The target is a spore coat protein from Bacillales: MLLPSTDTGLLTSHLEAHDGLISTVKMHLKEVENPFLHHLLSVKLKTMQSHVSVMLEMIDPDKNDFSEVPPLEELSNSTSSEEKKQKAATEMEIHLALQAKATTQSMAMDNFISALKMKNPEVKTAHVEMALQQMQLLKEVTTFLKENEAEVTPFSNPDEQRKVLEHFRHMRRE

The starting binder is a nanobody, numbered sequentially along its chain: QVQLVESGGGLVQPGRSLRLSCAASGYRIRDSLVAWYRQAPGKQRELVASILVFGSTAYADSVKGRFTISRDNGKNTVYLQMNSLKPEDTAVYYCNVLSGSYWGQGTQVTVSS

Backbone model:
């Protein structure tokens, strides 16, 4: 089936980004010895490959339909691991995780932005689903970073929160 | 403070099953990266299975298809179901959370005729 030109252009941009990032994650996996980071990057790789498979079906003019984005649980429920020994995360592995956080955030934002611009309703819905999967991966990467003391989350204080609450509370009143 | 208690090990014949438990206190395992490791005499500690926060699992090739890692968030406990046990599965099994920061005391599994 033919797509609106807008949708084809956005799919091309996403496919180009995936081409580079899949290559990069494959290379990083060869160097990662920390078992949790290896597991996490393997799931990220499988997720990106799943999204590419769906996007290639979307852009094929000789197909009348494309597969739904597979649930993340189906992609990740039995990932083979070659980890042979326990290791604490190295400084290099922390930096790789920070890069994975940044690329996962960017891909989620790009998928949501594209979904708002896309004209084909099924292509739009699929990109929302892809974005939500990227958000699940982002939670995993953030958890890894927190557990390795590489994530800082300062909190506001109650007075600051109360001031905001009281300023906008009027919107609930009639 | 975080405490981990492994249990469920023992002496079993080849082909039998065991279920290991890792009960955590002072920490919520539902929001953790969790793994089972094992160490046989004279060998380095090796990864057996891991589970991510959203439930993705990974296994060492030597146990794939026989072992299953799972989590019960209500009991704050992680399990390792070990089926079709072989003599080479003989080891002390350890639970690990927080990306290697906390370890349990270990539970011995011995598979012997």
């Amino acid at each position: 089936m033919l797509l609106p030109s807008t949708d084809t252009g956005l799919l091309t941009s996403h496919l180009e980004a995936h081409d580079g990032l899949i290559s990069t994650v494959k290379m990083h996996l060869k160097e990662v010895e920390n078992p949790f980071l290896h597991h996490l990057l393997s799931v990220k790789l499988k997720t990106m490959q799943s999204h590419v498979s769906v996007m290639l079906e979307m852009i094929d003019p000789d197909k009348n339909d494309f597969s739904e984005v597979p649930p993340l649980e189906e992609l990740s429920n039995s990932t083979s691991s070659e980890e042979k020994k326990q290791k604490a995360a190295t400084e290099m592995e922390i930096h790789l995780a920070l890069q994975a956080k940044a690329t996962t955030q960017s891909m989620a934002m790009d998928n949501f932005i594209s979904a708002l611009k896309m004209k084909n309703p099924e292509v739009k819905t699929a990109h929302v689903e892809m974005a939500l999967q990227q958000m699940q991966l982002l939670k995993e990467v953030t958890t890894f970073l927190k557990e390795n003391e590489a994530e800082v989350t300062p909190f506001s204080n109650p007075d600051e929160q109360r001031k905001v609450l009281e300023h906008f509370r009027h919107m609930r009143r009639e | 403070q975080v405490q981990l208690v492994e249990s469920g090990g023992g002496l079993v014949q080849p082909g039998r099953s065991l279920r290991l438990s890792c009960a955590a206190s002072g920490y919520r395992i539902r929001d953790s990266l969790v793994a089972w490791y094992r160490q046989a005499p004279g060998k380095q500690r090796e990864l057996v299975a891991s589970i991510l926060v959203f439930g993705s699992t990974a296994y060492a090739d030597s146990v794939k298809g026989r072992f299953t890692i799972s989590r019960d968030n209500g009991k704050n406990t992680v399990y390792l179901q070990m089926n079709s046990l072989k003599p080479e599965d003989t080891a002390v099994y350890y639970c690990n959370v927080l990306s290697g920061s906390y370890w349990g005391q270990g539970t011995q599994v011995t598979v012997s005729s």

All the structures and binding outcomes that follow are computed predictions, and none has been measured.

Is p.Leu52Asp likely to make the binder stickier toward the target?

Result: No, likely far less sticky. In the starting design, Leu52 of CDR2 rests against target His39 and Glu140; with aspartate, no reliable binding arrangement emerges. Losing a nonpolar surface while placing a negative charge beside a glutamate plausibly explains this.

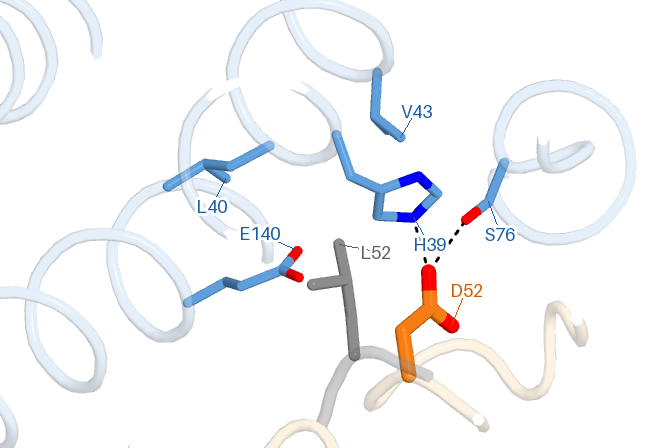
The p.Leu52Asp site, with the old side chain in gray, the new one in orange and target residues, including His39 and Glu140, in blue. Dashes in these pictures mark polar contacts in a single prediction; only those that persist from model to model count as bonds in the text.

Is the p.Ser50Pro mutant predicted to improve on the running best?

Result: No, a large step backward. Ser50 in CDR2 hydrogen-bonds to target His39, whereas the mutant cannot be placed with confidence. Proline lacks the hydroxyl and constrains the backbone, and either could be responsible.

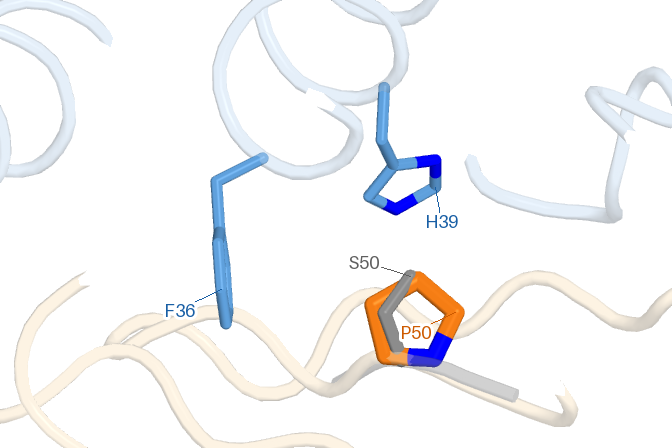
The p.Ser50Pro site beside target Phe36 and His39.

How would you describe the impact of p.Val53Ala + p.Ala58Val + p.Leu98Tyr on binding?

Result: Strongly negative, most likely. In CDR2, Val53 meets target Glu140 and Thr143, and Ala58 meets target His39 and Thr79; in CDR3, Leu98 lies against target Glu147. The mutant has no convincing fit, and no single mutation can be blamed.

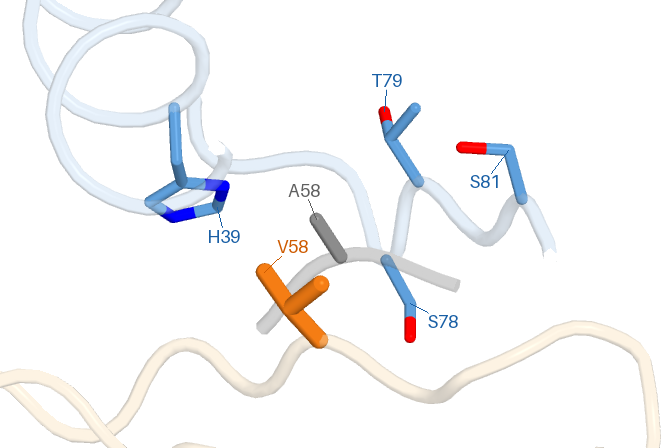
The p.Ala58Val site with target His39 and Thr79.

What happens to binding when the binder carries p.Arg28Pro?

Result: Binding probably improves, and this becomes the running best. Neither residue at this CDR1 position keeps a steady hold on the target, so contacts do not explain the gain. Proline may stiffen the loop in a useful shape.

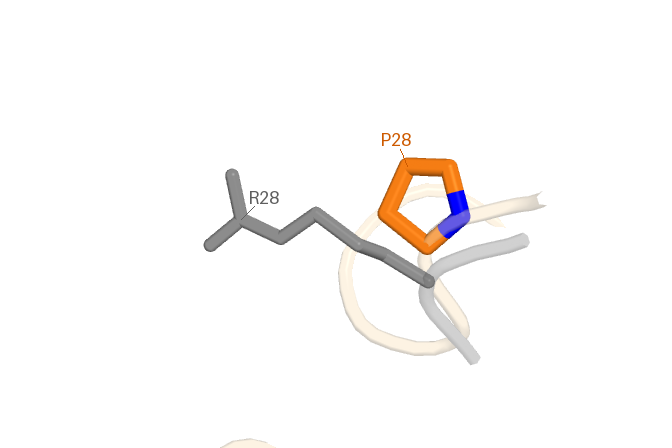
The p.Arg28Pro site, with no target residue near enough to draw.

Is the interaction likely to be reinforced by p.Asp31His + p.Ser50His + p.Phe54Leu?

Result: No, likely badly undermined. Asp31 in CDR1 only grazes the target, but in CDR2 Ser50 bonds to target His39 and Phe54 leans on target Leu72 and Glu140. No dependable complex emerges. Crowding at position 50 or loss of the aromatic ring could matter, though the effects cannot be separated.

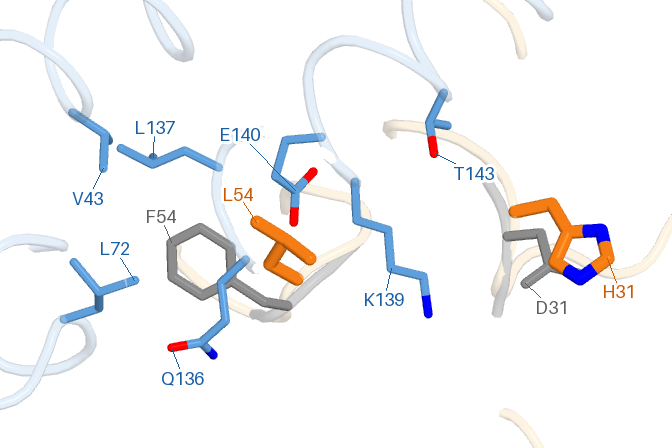
The p.Phe54Leu and p.Asp31His sites, laid onto the earlier pose, with target Leu72, Glu140 and Thr143.

Is p.Ala58Thr likely to make the binder stickier?

Result: No, likely less sticky. Both residues at this CDR2 position sit against target His39, so the contacts offer little explanation. A branched, polar side chain may fit less comfortably than a methyl group.

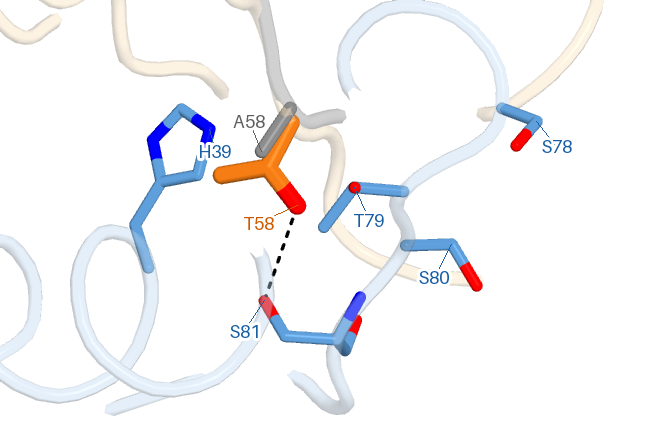
The p.Ala58Thr site near target His39 and Thr79.

Would you say p.Leu52Glu is predicted to improve on the running best?

Result: No, a long step backward. The CDR2 leucine's packing against target His39 and Glu140 gives way to an uncertain placement. Glutamate reaches farther than aspartate, but presumably brings the same unwelcome charge to a spot suited to hydrocarbon.

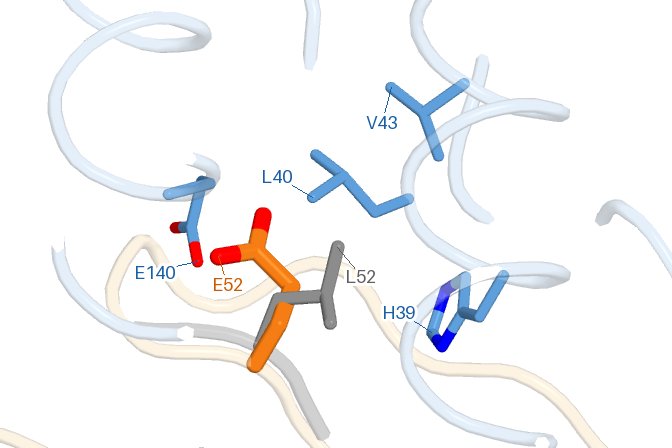
The p.Leu52Glu mutant laid onto the earlier pose, with target His39 and Glu140.

How would you describe the impact of p.Leu52Arg?

Result: Negative, most likely. The binder adopts a different pose, in which Arg52 forms salt bridges with target Glu73 and Glu129. These apparently do not make up for the arrangement that has leucine against target His39 and Glu140.

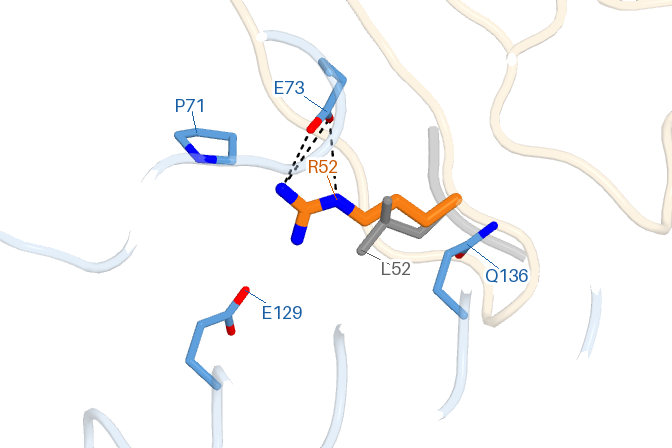
The p.Leu52Arg site, with the old binder laid onto the new pose near target Glu73 and Glu129.

What happens to binding when the binder carries p.Asp31Leu?

Result: Binding probably deteriorates. Either residue at this CDR1 position merely brushes target Thr143 and Glu147, leaving the loss unexplained by contacts. Perhaps leucine is poorly suited to a site that offers it so little burial.

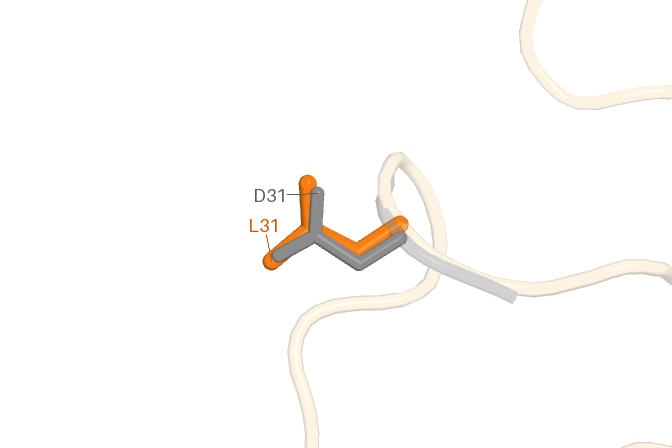
The p.Asp31Leu site, with no target residue within drawing range.

Is the interaction likely to be reinforced by p.Leu52Val?

Result: No, likely severely undermined. Valine keeps this CDR2 position nonpolar, yet no trustworthy pose results. It is shorter and branches nearer the backbone, which suggests that fitting against target His39 and Glu140 depends on leucine's reach and shape as well as its greasiness.

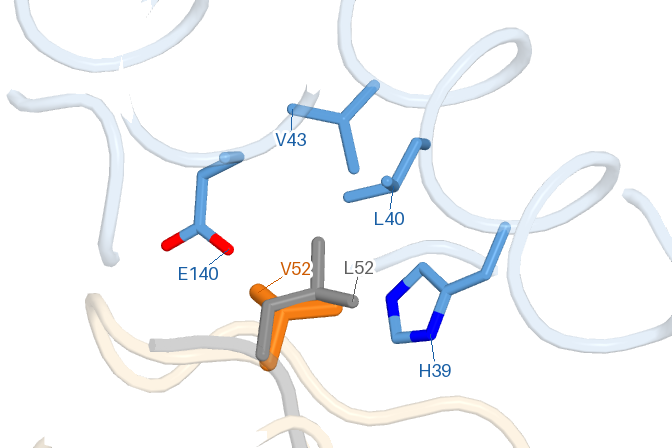
The p.Leu52Val site among target His39, Leu40, Val43 and Glu140.

Is p.Leu98Gly likely to make the binder stickier?

Result: Yes, likely much stickier, and it joins p.Arg28Pro in the running best. This CDR3 position gives up most of its contact with target Glu147, but others gain. Binder Tyr27 hydrogen-bonds to that glutamate, binder Asp31 forms a salt bridge with target Lys139, and framework Arg45 meets target Gln86. Removing bulk, or freeing the backbone, may let the binder settle more closely.

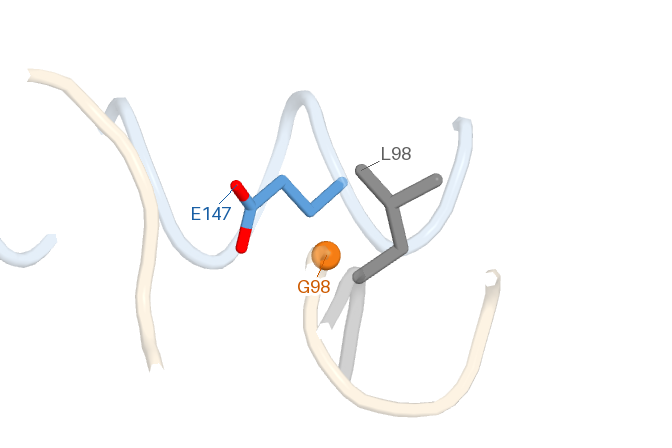
The p.Leu98Gly site beside target Glu147.

Could you tell me whether p.Leu52Arg + p.Phe54His + p.Gly98Leu is predicted to improve on the running best?

Result: No, a major step backward. The binder sits differently, and CDR2 positions 52 and 54 leave the patch around target Leu40, Val43 and Leu72. Arg52 pairs with target Glu129, His54 skims target Met135, and the restored Leu98 now meets target His39, Leu72 and Glu140. These new contacts seem a poor substitute for the old packing.

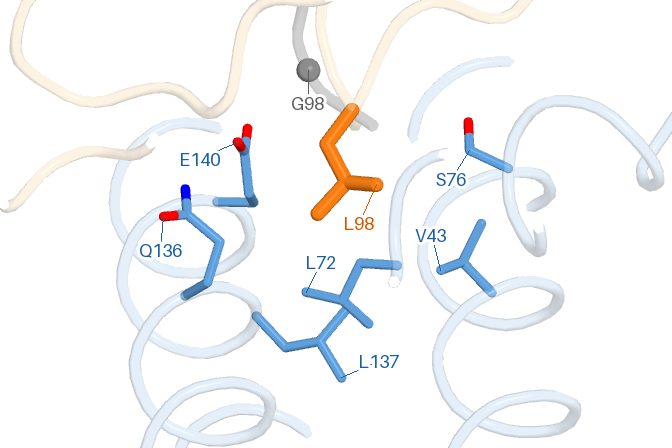
The p.Gly98Leu site, with the old binder laid onto the new pose near target Leu72 and Glu140.

How would you describe the impact of p.Ile51Thr + p.Tyr59Asn + p.Ser99Trp?

Result: Strongly negative, most likely. Ile51 and Tyr59 in CDR2 have little direct contact in the running best, while Ser99 in CDR3 touches target Phe36 and hydrogen-bonds to target Glu147. The mutant finds no clear placement. Bulky tryptophan is a reasonable suspect, but the other mutations could disturb the binder's own fold.

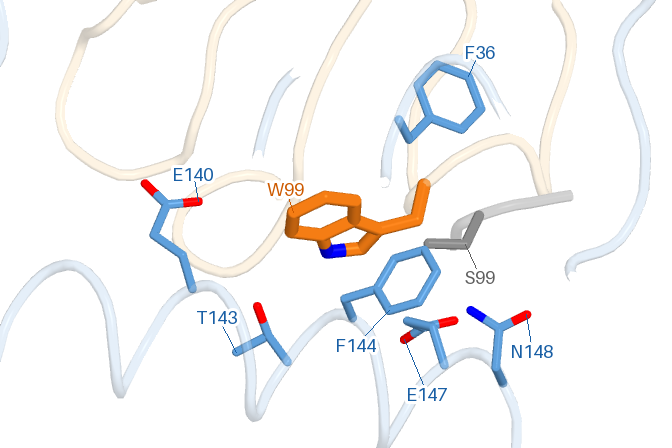
The p.Ser99Trp site with target Phe36, Phe144 and Glu147.

What happens to binding when the binder carries p.Ser32Asp?

Result: Binding probably deteriorates sharply. Ser32 in CDR1 hydrogen-bonds to target Glu147, and with aspartate the pose becomes uncertain. Replacing a hydrogen-bond donor with a negative charge plausibly turns attraction into repulsion.

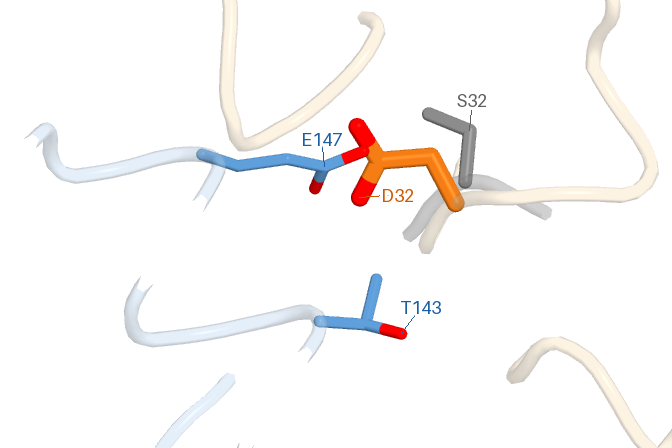
The p.Ser32Asp mutant laid onto the earlier pose, with target Thr143 and Glu147.

Is the interaction likely to be reinforced by p.Val34Ser + p.Ser56Gly + p.Thr57Ala?

Result: Yes, likely reinforced, and all three enter the running best. Position 34 in CDR1 still only grazes target Phe36. In CDR2, Gly56 loses the hydrogen bond to target His39, while Ala57 gains a backbone hydrogen bond to target Ser76. Binder Phe54 also reaches target Gln136, as binder Leu52 leaves target Glu140. Smaller side chains may let the loop reseat, but no mutation earns the credit alone.

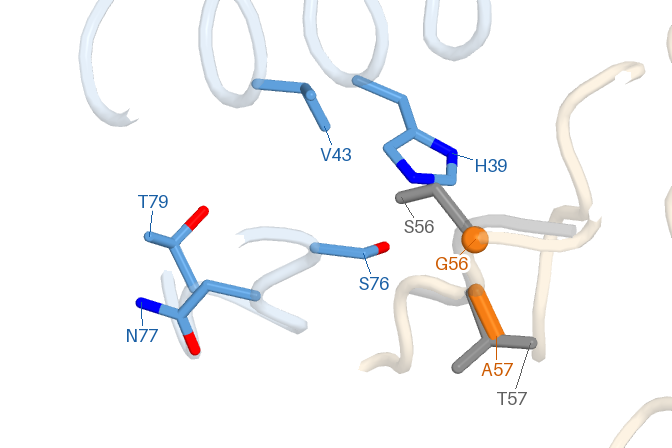
The p.Thr57Ala and p.Ser56Gly sites near target His39, Ser76 and Asn77.

Is p.Ser99Arg likely to make the binder stickier?

Result: No, likely far less sticky. Arginine at this CDR3 position still lies against target Glu147, but loses serine's hydrogen bonds to it and the contact with target Phe36. Framework residues 45 to 47 also lose interactions with target Lys84, Lys85 and Gln86. The long side chain may nudge the binder out of place despite its complementary charge.

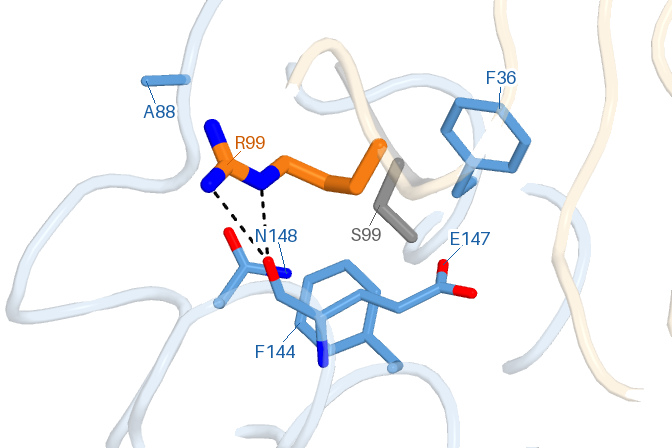
The p.Ser99Arg site with target Phe36 and Glu147.

Is the p.Gly100Ala mutant predicted to improve on the running best?

Result: No, roughly equal, and it is not kept. This CDR3 position loses a faint touch on target Phe36. Binder Leu33 gains packing with target Glu147 and binder Lys64 bonds to the backbone of target Asn77, while binder Leu52 loses target Val43. These shifts may cancel out.

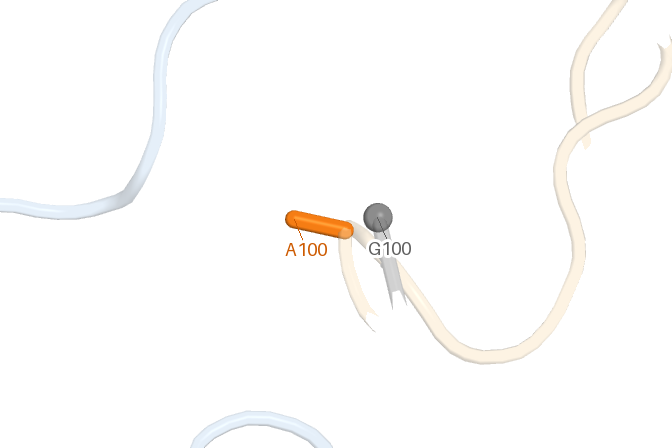
The p.Gly100Ala site, with no target residue close enough to show.

How would you describe the impact of p.Ser34Lys?

Result: Positive, most likely, and it is carried forward. Lysine, like serine, hardly reaches target Phe36 from CDR1. Elsewhere, framework Ser62 gains a backbone hydrogen bond to target Glu83, and binder Leu52 loses contact with target Val43. The local contacts do not explain the benefit, which may be indirect.

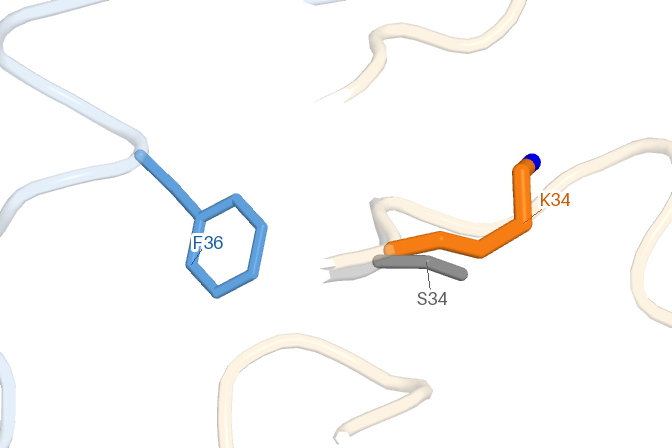
The p.Ser34Lys site beside target Phe36.

The best design overall carries p.Arg28Pro + p.Val34Lys + p.Ser56Gly + p.Thr57Ala + p.Leu98Gly. It is predicted to bind far better than the start, through a confidently modelled interface.

Its sequence is: QVQLVESGGGLVQPGRSLRLSCAASGYPIRDSLKAWYRQAPGKQRELVASILVFGGAAYADSVKGRFTISRDNGKNTVYLQMNSLKPEDTAVYYCNVGSGSYWGQGTQVTVSS

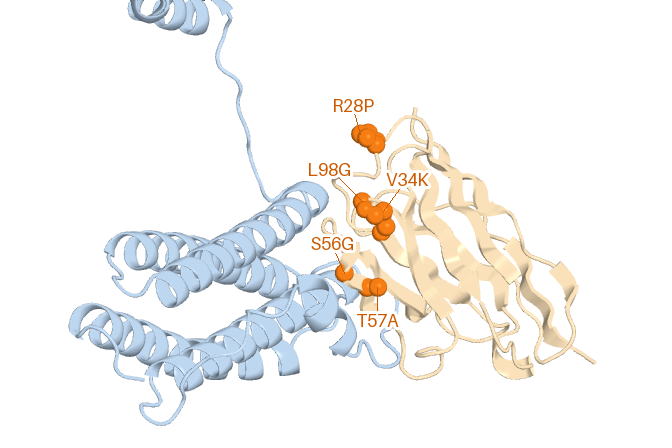
The whole final complex, with the target in pale blue, the binder in pale orange and side chains that differ from the start as orange spheres.

So what does this target want from a binder? The predictions favor a nonpolar CDR2 surface against its helices: Leu52 on target His39 and Leu40, Val53 on target Glu140 and Thr143, and Phe54 on target Val43 and Leu72. Leu33 in CDR1 adds packing with target Phe36 and Phe144. Leucine at position 52 outperforms every replacement tried, whether acidic, basic or smaller.

Around this core, they favor small hydrogen-bonding side chains, with binder Ser50 facing target His39 and binder Ser99 facing target Glu147. Binder Tyr27 also bonds to that glutamate, binder Asp31 pairs with target Lys139, and the framework holds the target loop from Glu83 to Gln86. Glycine is preferred at binder position 98 and alanine at 58, while Gly56 and Ala57 are supported only as part of a group. Pro28 and Lys34 appear to help with little or no direct contact.

The predictions argue against acidic residues at binder positions 32 and 52, proline at 50, leucine at 31 and bulk at 99. A new salt bridge is not expected to pay when it comes at the cost of the central packing.